Client: The target is an invasion associated locus B family protein from Hyphomicrobiales.

Target sequence: MRLVIAALALSGMSFAAYAEAPEGAVAIGPWKVDAVSKGQKFDRCTMTRTTEEGVYVRFTRDAEGLDLTMSSPKWKLGRGKSYPVELVAGSSMLQADVAASGNAVSLPVKDEKFLRSLKLADGLDVKGEGATIKVALDKSAAALDRLEACYAKNGLATEKNPFVAPSGKP

Starting minibinder: QVPSPEELRNIDQADMLVRLGFKLKRDYREGGDVERSLEEFIRFFKRDDFSEEETEGFLRRLFRSLQ

Co-folded model of the target and the binder:
């Protein structure tokens, strides 16, 4: 068991099982892009940051496309409730409903025009009935490109070649 | 700051509501395996201790949005 619980001496390598370095975790400005597995199977790629106001922001890319999740320790929301919002990025707008759980909300972001605007705009406004959540989009183009590359490497590669495991490990 | 363990659970629940909801709606619209998608969603609701009222309410709203 030579590499069992390798100390952090390996530059942030965590030893939970053989060869478990945090591969795929990439910092791009304020964004962290990572591959996430459910057990031994690749599940999704994520792109995360926390705003200056303390709002946690996660974009998730899976087989169904892109979703946005946001949370704040200050929020108290009804589990399973839905709330209408308007998303604004630059000159693009999108009407949607968020699904809530506790202090988190989530919504799909599947509109291709809006996805392009997320790369180009300086910020994303998520406008609810009572307030607007503001998310800075600094370095979002590079982070979103990395997010898609993460999915291509781990998800689409498996679909096209089932005989080679994704490099994101077991 | 990094979300607390409880906040991460809420984040994952919100994620799962949307991800499983989208999959179920897609399978319904495109003639996919709706029974399997729904069973997966029901297992999630049970795993995370959603009440019957919460489960039925969310699914009713989800299917209403299919038009």

All structures and binding outcomes here are computed, and none is measured in an experiment.

Assume Asn10Glu+Asp15Thr were introduced into the binder. Is binding predicted to drop?

Consultant: Yes, it is predicted to drop. In the binder's first helix, Glu10 keeps the hydrogen bond to target Asn103 but shifts from Ser101 to Gly102. Thr15 gains hydrogen bonds to target Arg58 and Thr69. However, binder Glu7 loses target Ser71 and binder Phe22 loses target Glu64, which may outweigh the gains.

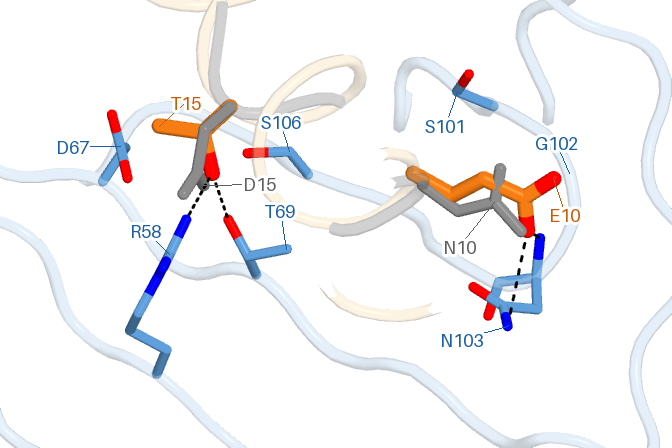
Asn10Glu+Asp15Thr near target Arg58, Thr69 and Asn103, with old side chains gray, new ones orange and target residues blue. Each close-up shows one of several predicted models, with close polar atoms joined by dashes; the text follows the consensus of the predictions, so the two can differ.

Client: Where does Gly21Ser+Arg43Glu stand relative to the parent sequence, still the starting one?

Consultant: Level with it in predicted binding. Neither position, in the first and second helices respectively, has a lasting target contact before or after, which probably explains the tolerance. The parent stays.

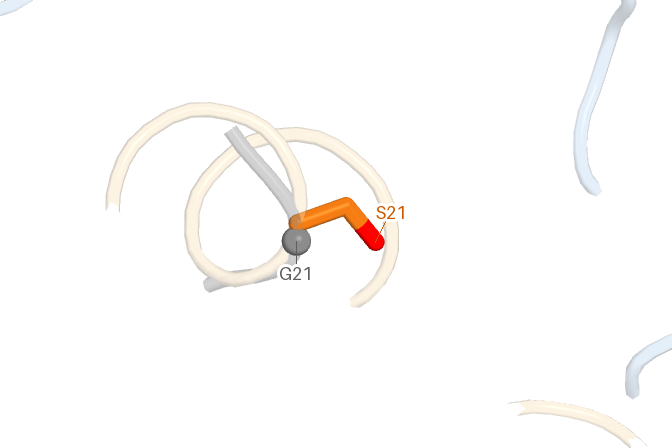
Gly21Ser, with no target residue close enough to draw.

Client: Is Glu7Gln+Leu8Met worse at binding than the parent sequence?

Consultant: No, it is predicted to be better. Gln7 keeps the hydrogen bond to target Ser71 without carrying a charge. Where Leu8 only grazes target Arg58, the flexible Met8 rests against target Tyr56, and binder Asn10 settles against target Asn103. Either substitution could be responsible, and both enter the parent sequence.

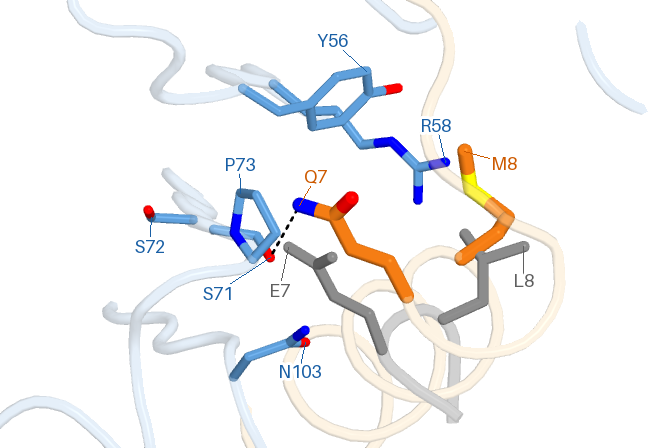
Glu7Gln+Leu8Met beside target Tyr56, Arg58 and Ser71.

Client: If the binder carried Arg9Met+Leu17Arg, would binding get stronger?

Consultant: No, predicted binding weakens sharply. Position 9 has no steady contact either way. Leu17 covers target Ala99, whereas Arg17 turns to hydrogen-bond with Ser101, and Phe58 in the binder's third helix loses target Gly80. A polar bond seems a poor exchange for that nonpolar fit.

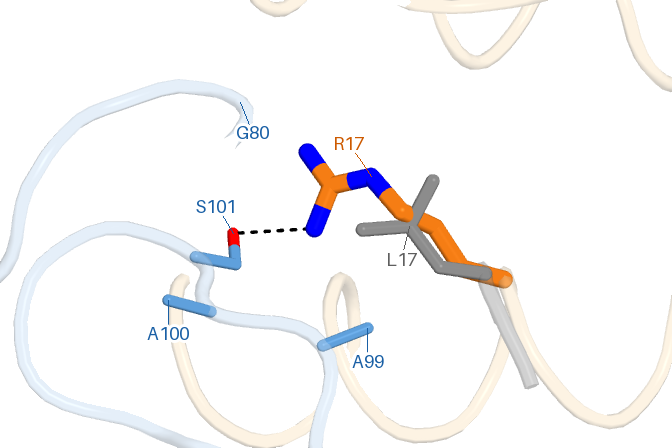
Leu17Arg near target Ala99 and Ser101.

Client: What does Gln1Val+Arg19His do to affinity?

Consultant: It lowers predicted affinity. Val1 hydrogen-bonds to target Thr50 through its backbone, which needs no particular side chain. In the first helix, Arg19 forms salt bridges with target Asp43 and Asp62. The shorter, mostly neutral His19 offers a hydrogen bond to Asp62 and contact with Glu64, so the lost charge pairing is the likelier cause.

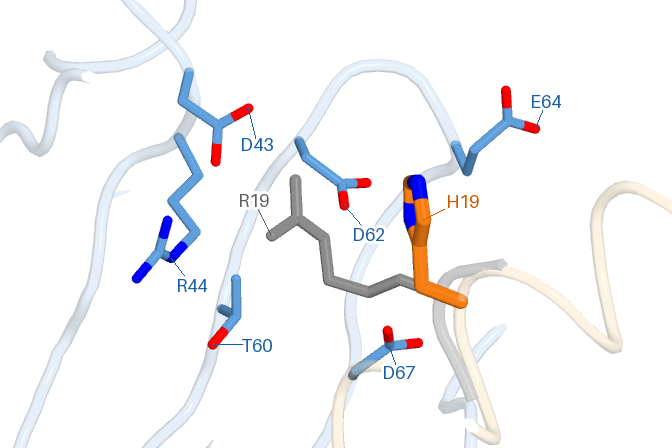
Arg19His among target Asp43, Asp62 and Glu64.

Client: Can Asp15Ser+Phe22Gln out-bind the parent sequence?

Consultant: Yes, it is predicted to. Asp15 sits near target Asp67, a like charge, and Ser15 replaces that repulsion with a hydrogen bond. Further along the helix, Gln22 lies against target Pro108 instead of Phe22's partners, Glu64 and Lys110. Relieving the repulsion is a plausible reason, though its effect isn't isolated. Both substitutions join the parent sequence.

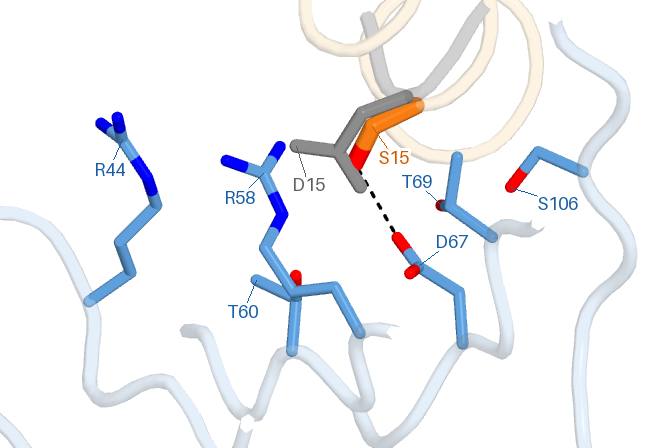
Asp15Ser near target Arg58, Asp67 and Thr69.

Client: Assume Ser15Thr+Glu54Ala were introduced. Is binding predicted to drop?

Consultant: Yes, the prediction is weaker binding. Thr15 again bonds to target Arg58 and Thr69, giving up Asp67. In the third helix, Ala54 cannot maintain Glu54's salt bridge to target Arg79, and binder Asp49 loses its backbone bond to that arginine. Either site could account for the decline.

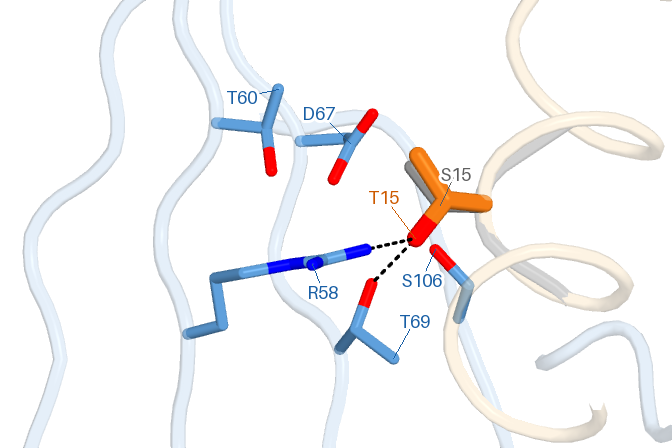
Ser15Thr among target Arg58, Asp67 and Thr69.

Client: Where does Asn10Asp+Arg61Glu stand against the parent sequence?

Consultant: About level in predicted binding, so it isn't adopted. Asp10, shaped much like asparagine, keeps target Ser101 and Asn103 while adding Gly102 and a bond to the Asn103 backbone. In the third helix, Glu61 loses Arg61's hydrogen bond to the backbone of target Gly80. That bond may be dispensable, or the changes may cancel.

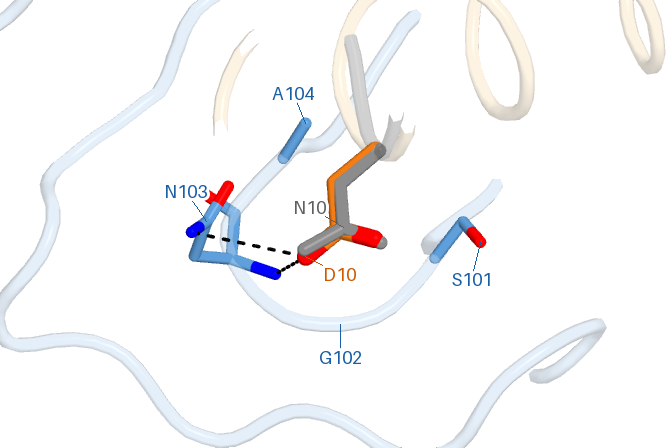
Asn10Asp beside target Ser101, Gly102 and Asn103.

Client: Is Ile11Lys+Arg61Leu worse at binding than the parent sequence?

Consultant: Yes, it is predicted to be far worse, with no reliable placement on the target. Ile11 nestles among target Tyr56, Ser71 and Ala104, where burying a charge would be costly. Leu61 cannot make arginine's bond to Gly80, but the previous design tolerates that loss, so Lys11 is the stronger suspect.

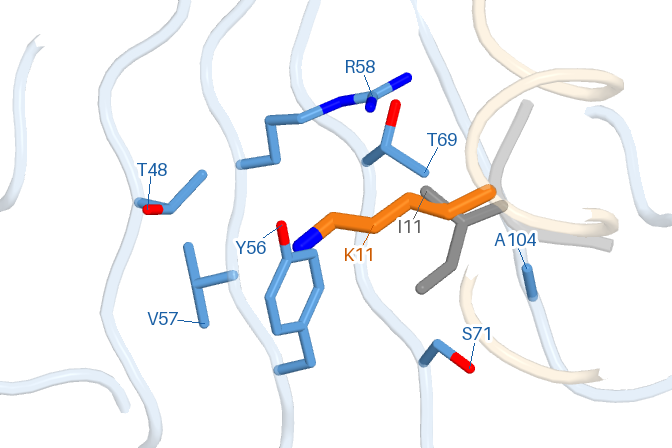
Ile11Lys laid onto the parent's pose, near target Tyr56, Ser71 and Ala104.

Client: If the binder carried Met16Tyr+Val18Ile, would binding get stronger?

Consultant: No, it is expected to weaken greatly. Position 16 only brushes target Lys38 either way. Ile18 retains Val18's contacts with target Ser106, Leu107 and Pro108 and adds Asp67, but neighboring binder Leu17 loses target Ala99. Extra bulk might displace the helix, though the contacts hardly explain so large a loss.

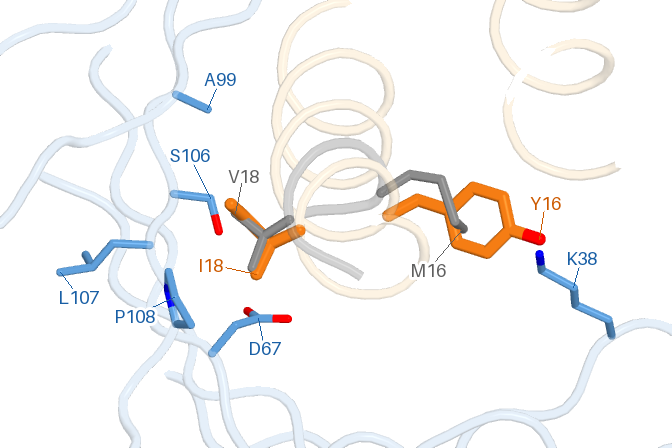
Met16Tyr+Val18Ile near target Lys38, Ser106, Leu107 and Pro108.

Client: What does Gln7Glu+Lys23Arg do to affinity?

Consultant: Nothing meaningful; predicted affinity holds steady. Glu7 gives up the bond to target Ser71 and lies against Pro73 and Asn103. Later in the helix, Arg23 turns lysine's simple contact with target Glu64 into a salt bridge. One may offset the other, and the parent stays.

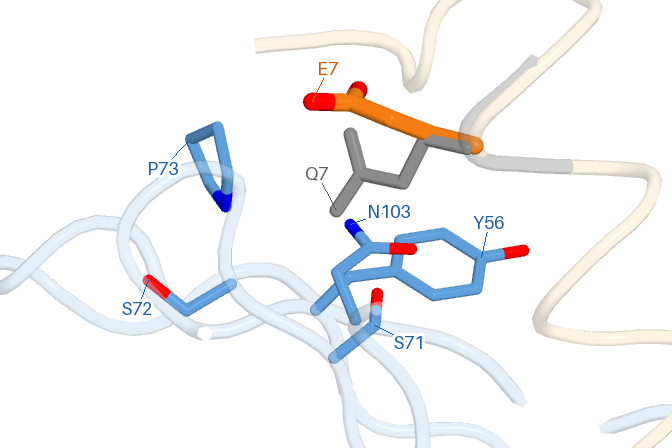
Gln7Glu near target Ser71, Pro73 and Asn103.

Client: Can Gln1Arg+Gln7Asn out-bind the parent sequence?

Consultant: No, it falls far short in the prediction. Arg1 keeps the backbone bond to target Thr50 but not the snug contact. The shorter Asn7 bonds to target Asn103 instead of Ser71, and binder Asn10 loses target Ser101. The previous design loses Ser71 and stays level, so that alone is an incomplete explanation.

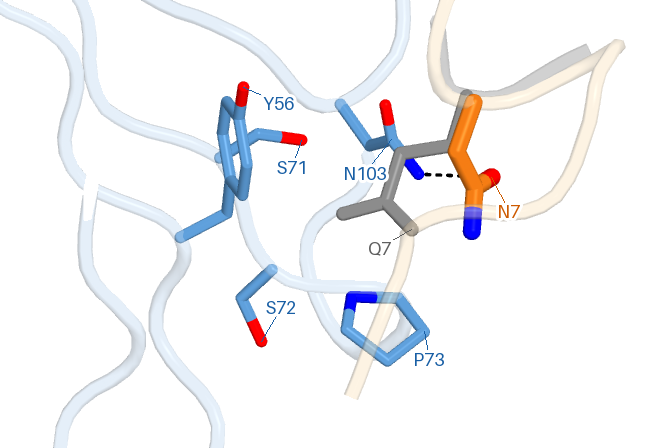
Gln7Asn near target Ser71 and Asn103.

Client: Assume Asn10His+Glu54Val were introduced. Is binding predicted to drop?

Consultant: Yes, it is predicted to fall. His10 makes the same contacts with target Ser101, Gly102 and Asn103 as the tolerated Asp10. Val54 touches target Gly80 but abandons the salt bridge to Arg79. As with alanine there, the missing acid is a likely cause.

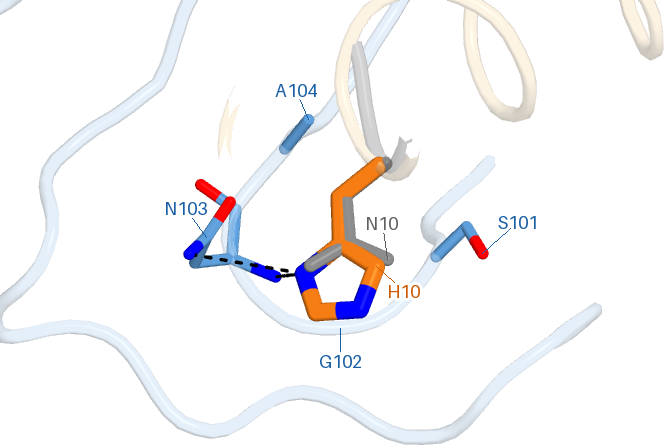
Asn10His beside target Ser101, Gly102 and Asn103.

Client: Where does Ile11Asp+Arg19Tyr stand relative to the parent sequence?

Consultant: Far behind in predicted binding, and no dependable complex emerges. Asp11 puts a charge where isoleucine meets target Tyr56 and Ala104, while Tyr19 removes the charge that pairs with target Asp43 and Asp62. Both look harmful, but their shares cannot be separated.

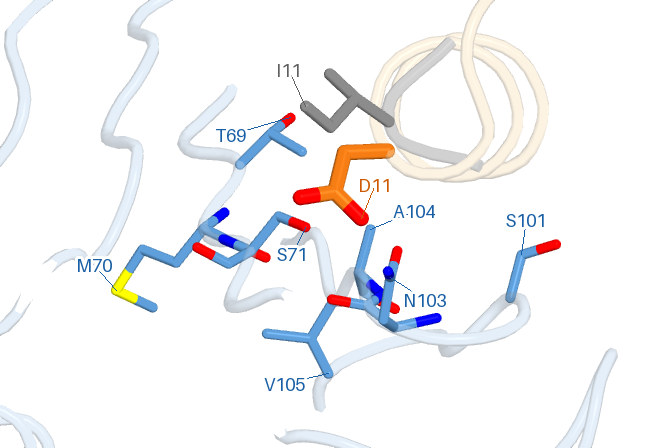
Ile11Asp laid onto the parent's pose, near target Thr69, Ser71 and Ala104.

Client: Is Pro3Ala+Asp48Asn worse at binding than the parent sequence?

Consultant: No, they are predicted to be comparable, and the parent stays. In the binder's opening loop, Ala3 largely loses proline's contact with target Tyr56, but binder Met8 leans on that ring, perhaps compensating. At the end of the second helix, Asn48 keeps Asp48's backbone bond to target Arg79.

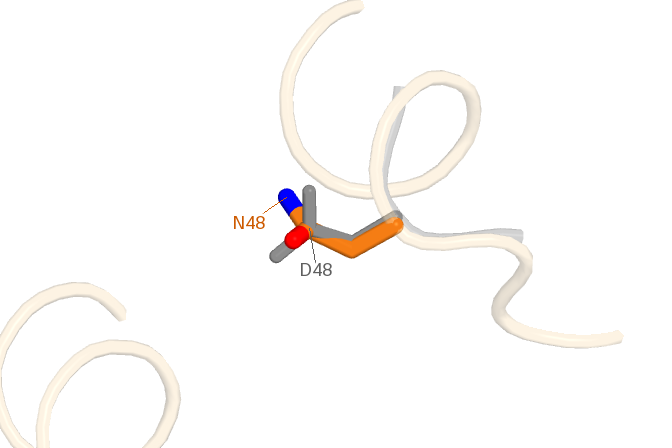
Asp48Asn, with no target residue close enough to draw.

Client: If the binder carried Pro3Ser+Phe50Ser, would binding get stronger?

Consultant: No, predicted binding weakens greatly. Ser3 leaves target Tyr56, though binder Val2 moves onto it. In the loop before the third helix, Phe50 lies against target Arg79, and Ser50 has no stable contact. Since alanine is tolerated at position 3, losing the ring, a good partner for arginine, probably matters more.

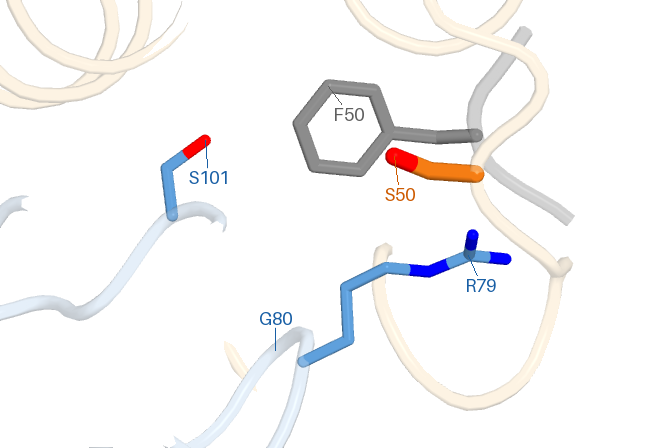
Phe50Ser near target Arg79 and Gly80.

Client: What does Arg19Gln+Glu54Ser do to affinity?

Consultant: It lowers predicted affinity sharply. Gln19 loses the salt bridges to target Asp43 and Asp62, scarcely reaching the latter, and Ser54 only skims target Arg79. Neutral polar groups apparently cannot stand in when both charged anchors go.

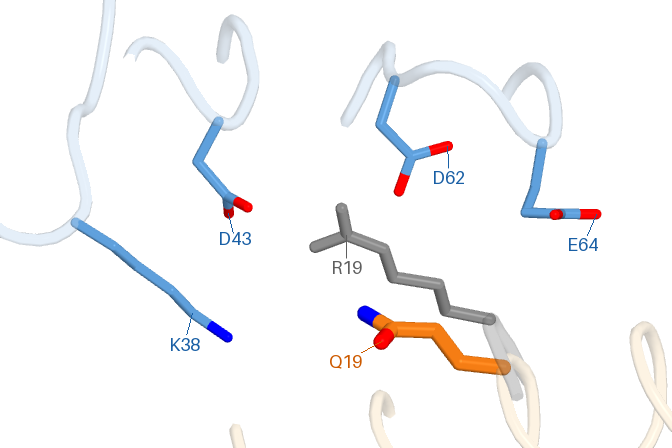
Arg19Gln near target Asp43, Asp62 and Glu64.

Client: Can Phe50Leu+Arg61Lys out-bind the parent sequence?

Consultant: No, it is predicted to fall well short. Leu50 still touches target Arg79, and Lys61 bonds to target Ser82 instead of Gly80. Yet binder Glu54 loses its salt bridge, and binder Phe58 leaves target Gly80 and Ala99. Phe50's ring may help position this whole region, although Lys61 could contribute.

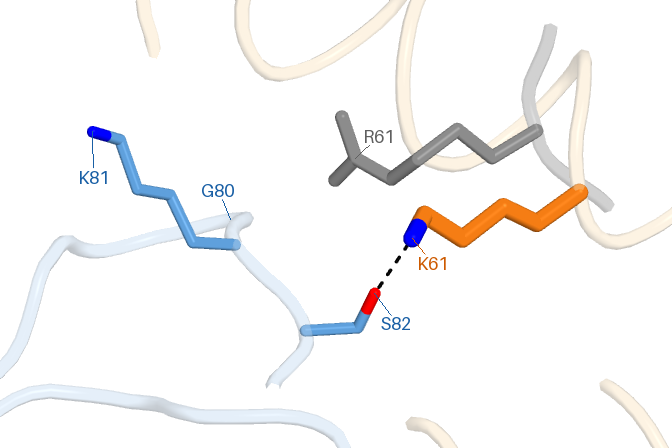
Arg61Lys near target Gly80, Lys81 and Ser82.

Client: Assume Asp12Asn+Ser15Glu were introduced. Is binding predicted to drop?

Consultant: Yes, a large drop is predicted. In the first helix, Asn12 reduces Asp12's salt bridge with target Arg58 to a hydrogen bond. Glu15 forms salt bridges with target Arg44 and Arg58 and bonds to Thr60, but forfeits Asp67. The new pairings seem not to repay the weaker link at 12 or the fitting of a larger acid at 15.

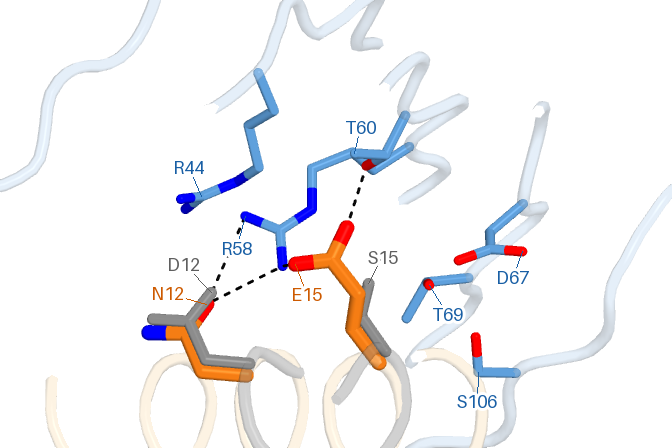
Asp12Asn+Ser15Glu among target Arg44, Arg58, Thr60 and Asp67.

Client: Which design is best overall, and what does this target want?

Consultant: The best carries Glu7Gln+Leu8Met+Asp15Ser+Phe22Gln. It is predicted to bind far better than the start, with a confidently modelled interface.

Final sequence: QVPSPEQMRNIDQASMLVRLGQKLKRDYREGGDVERSLEEFIRFFKRDDFSEEETEGFLRRLFRSLQ

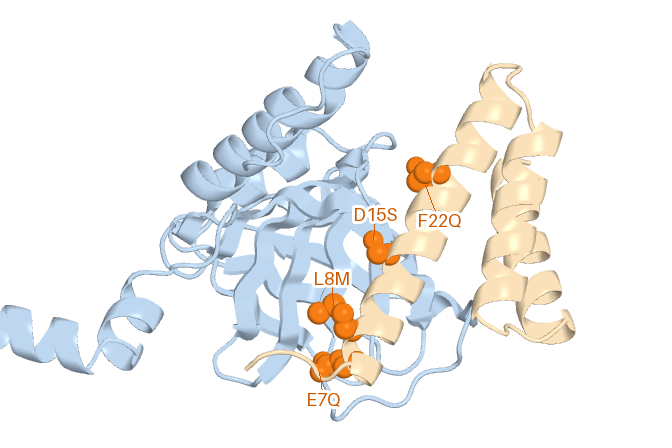
The final complex, with the target pale blue, the binder pale orange and side chains that differ from the start as orange spheres.

Consultant: Substitutions come in pairs here, so individual preferences are inferences. Along the binder's first helix, the predictions favor nonpolar Ile11 against target Tyr56 and Ala104, Leu17 on Ala99, and compact Val18 against Ser106 to Pro108. They favor a small hydroxyl, Ser15, facing target Asp67, acidic Asp12 opposite Arg58, and Arg19 opposite Asp43 and Asp62. Gln7, Met8 and Gln22 belong to the improved designs, and position 10 accepts asparagine or aspartate. At the second patch, they favor aromatic Phe50 and acidic Glu54 around target Arg79.

The predictions disfavor charges at binder positions 11 and 17, acids or threonine at 15, neutral replacements at 12, 19 or 54, and loss of the ring at 50. Positions 21, 43 and 48 appear more forgiving. New hydrogen bonds or salt bridges alone do not ensure better predicted binding, especially when established contacts are lost.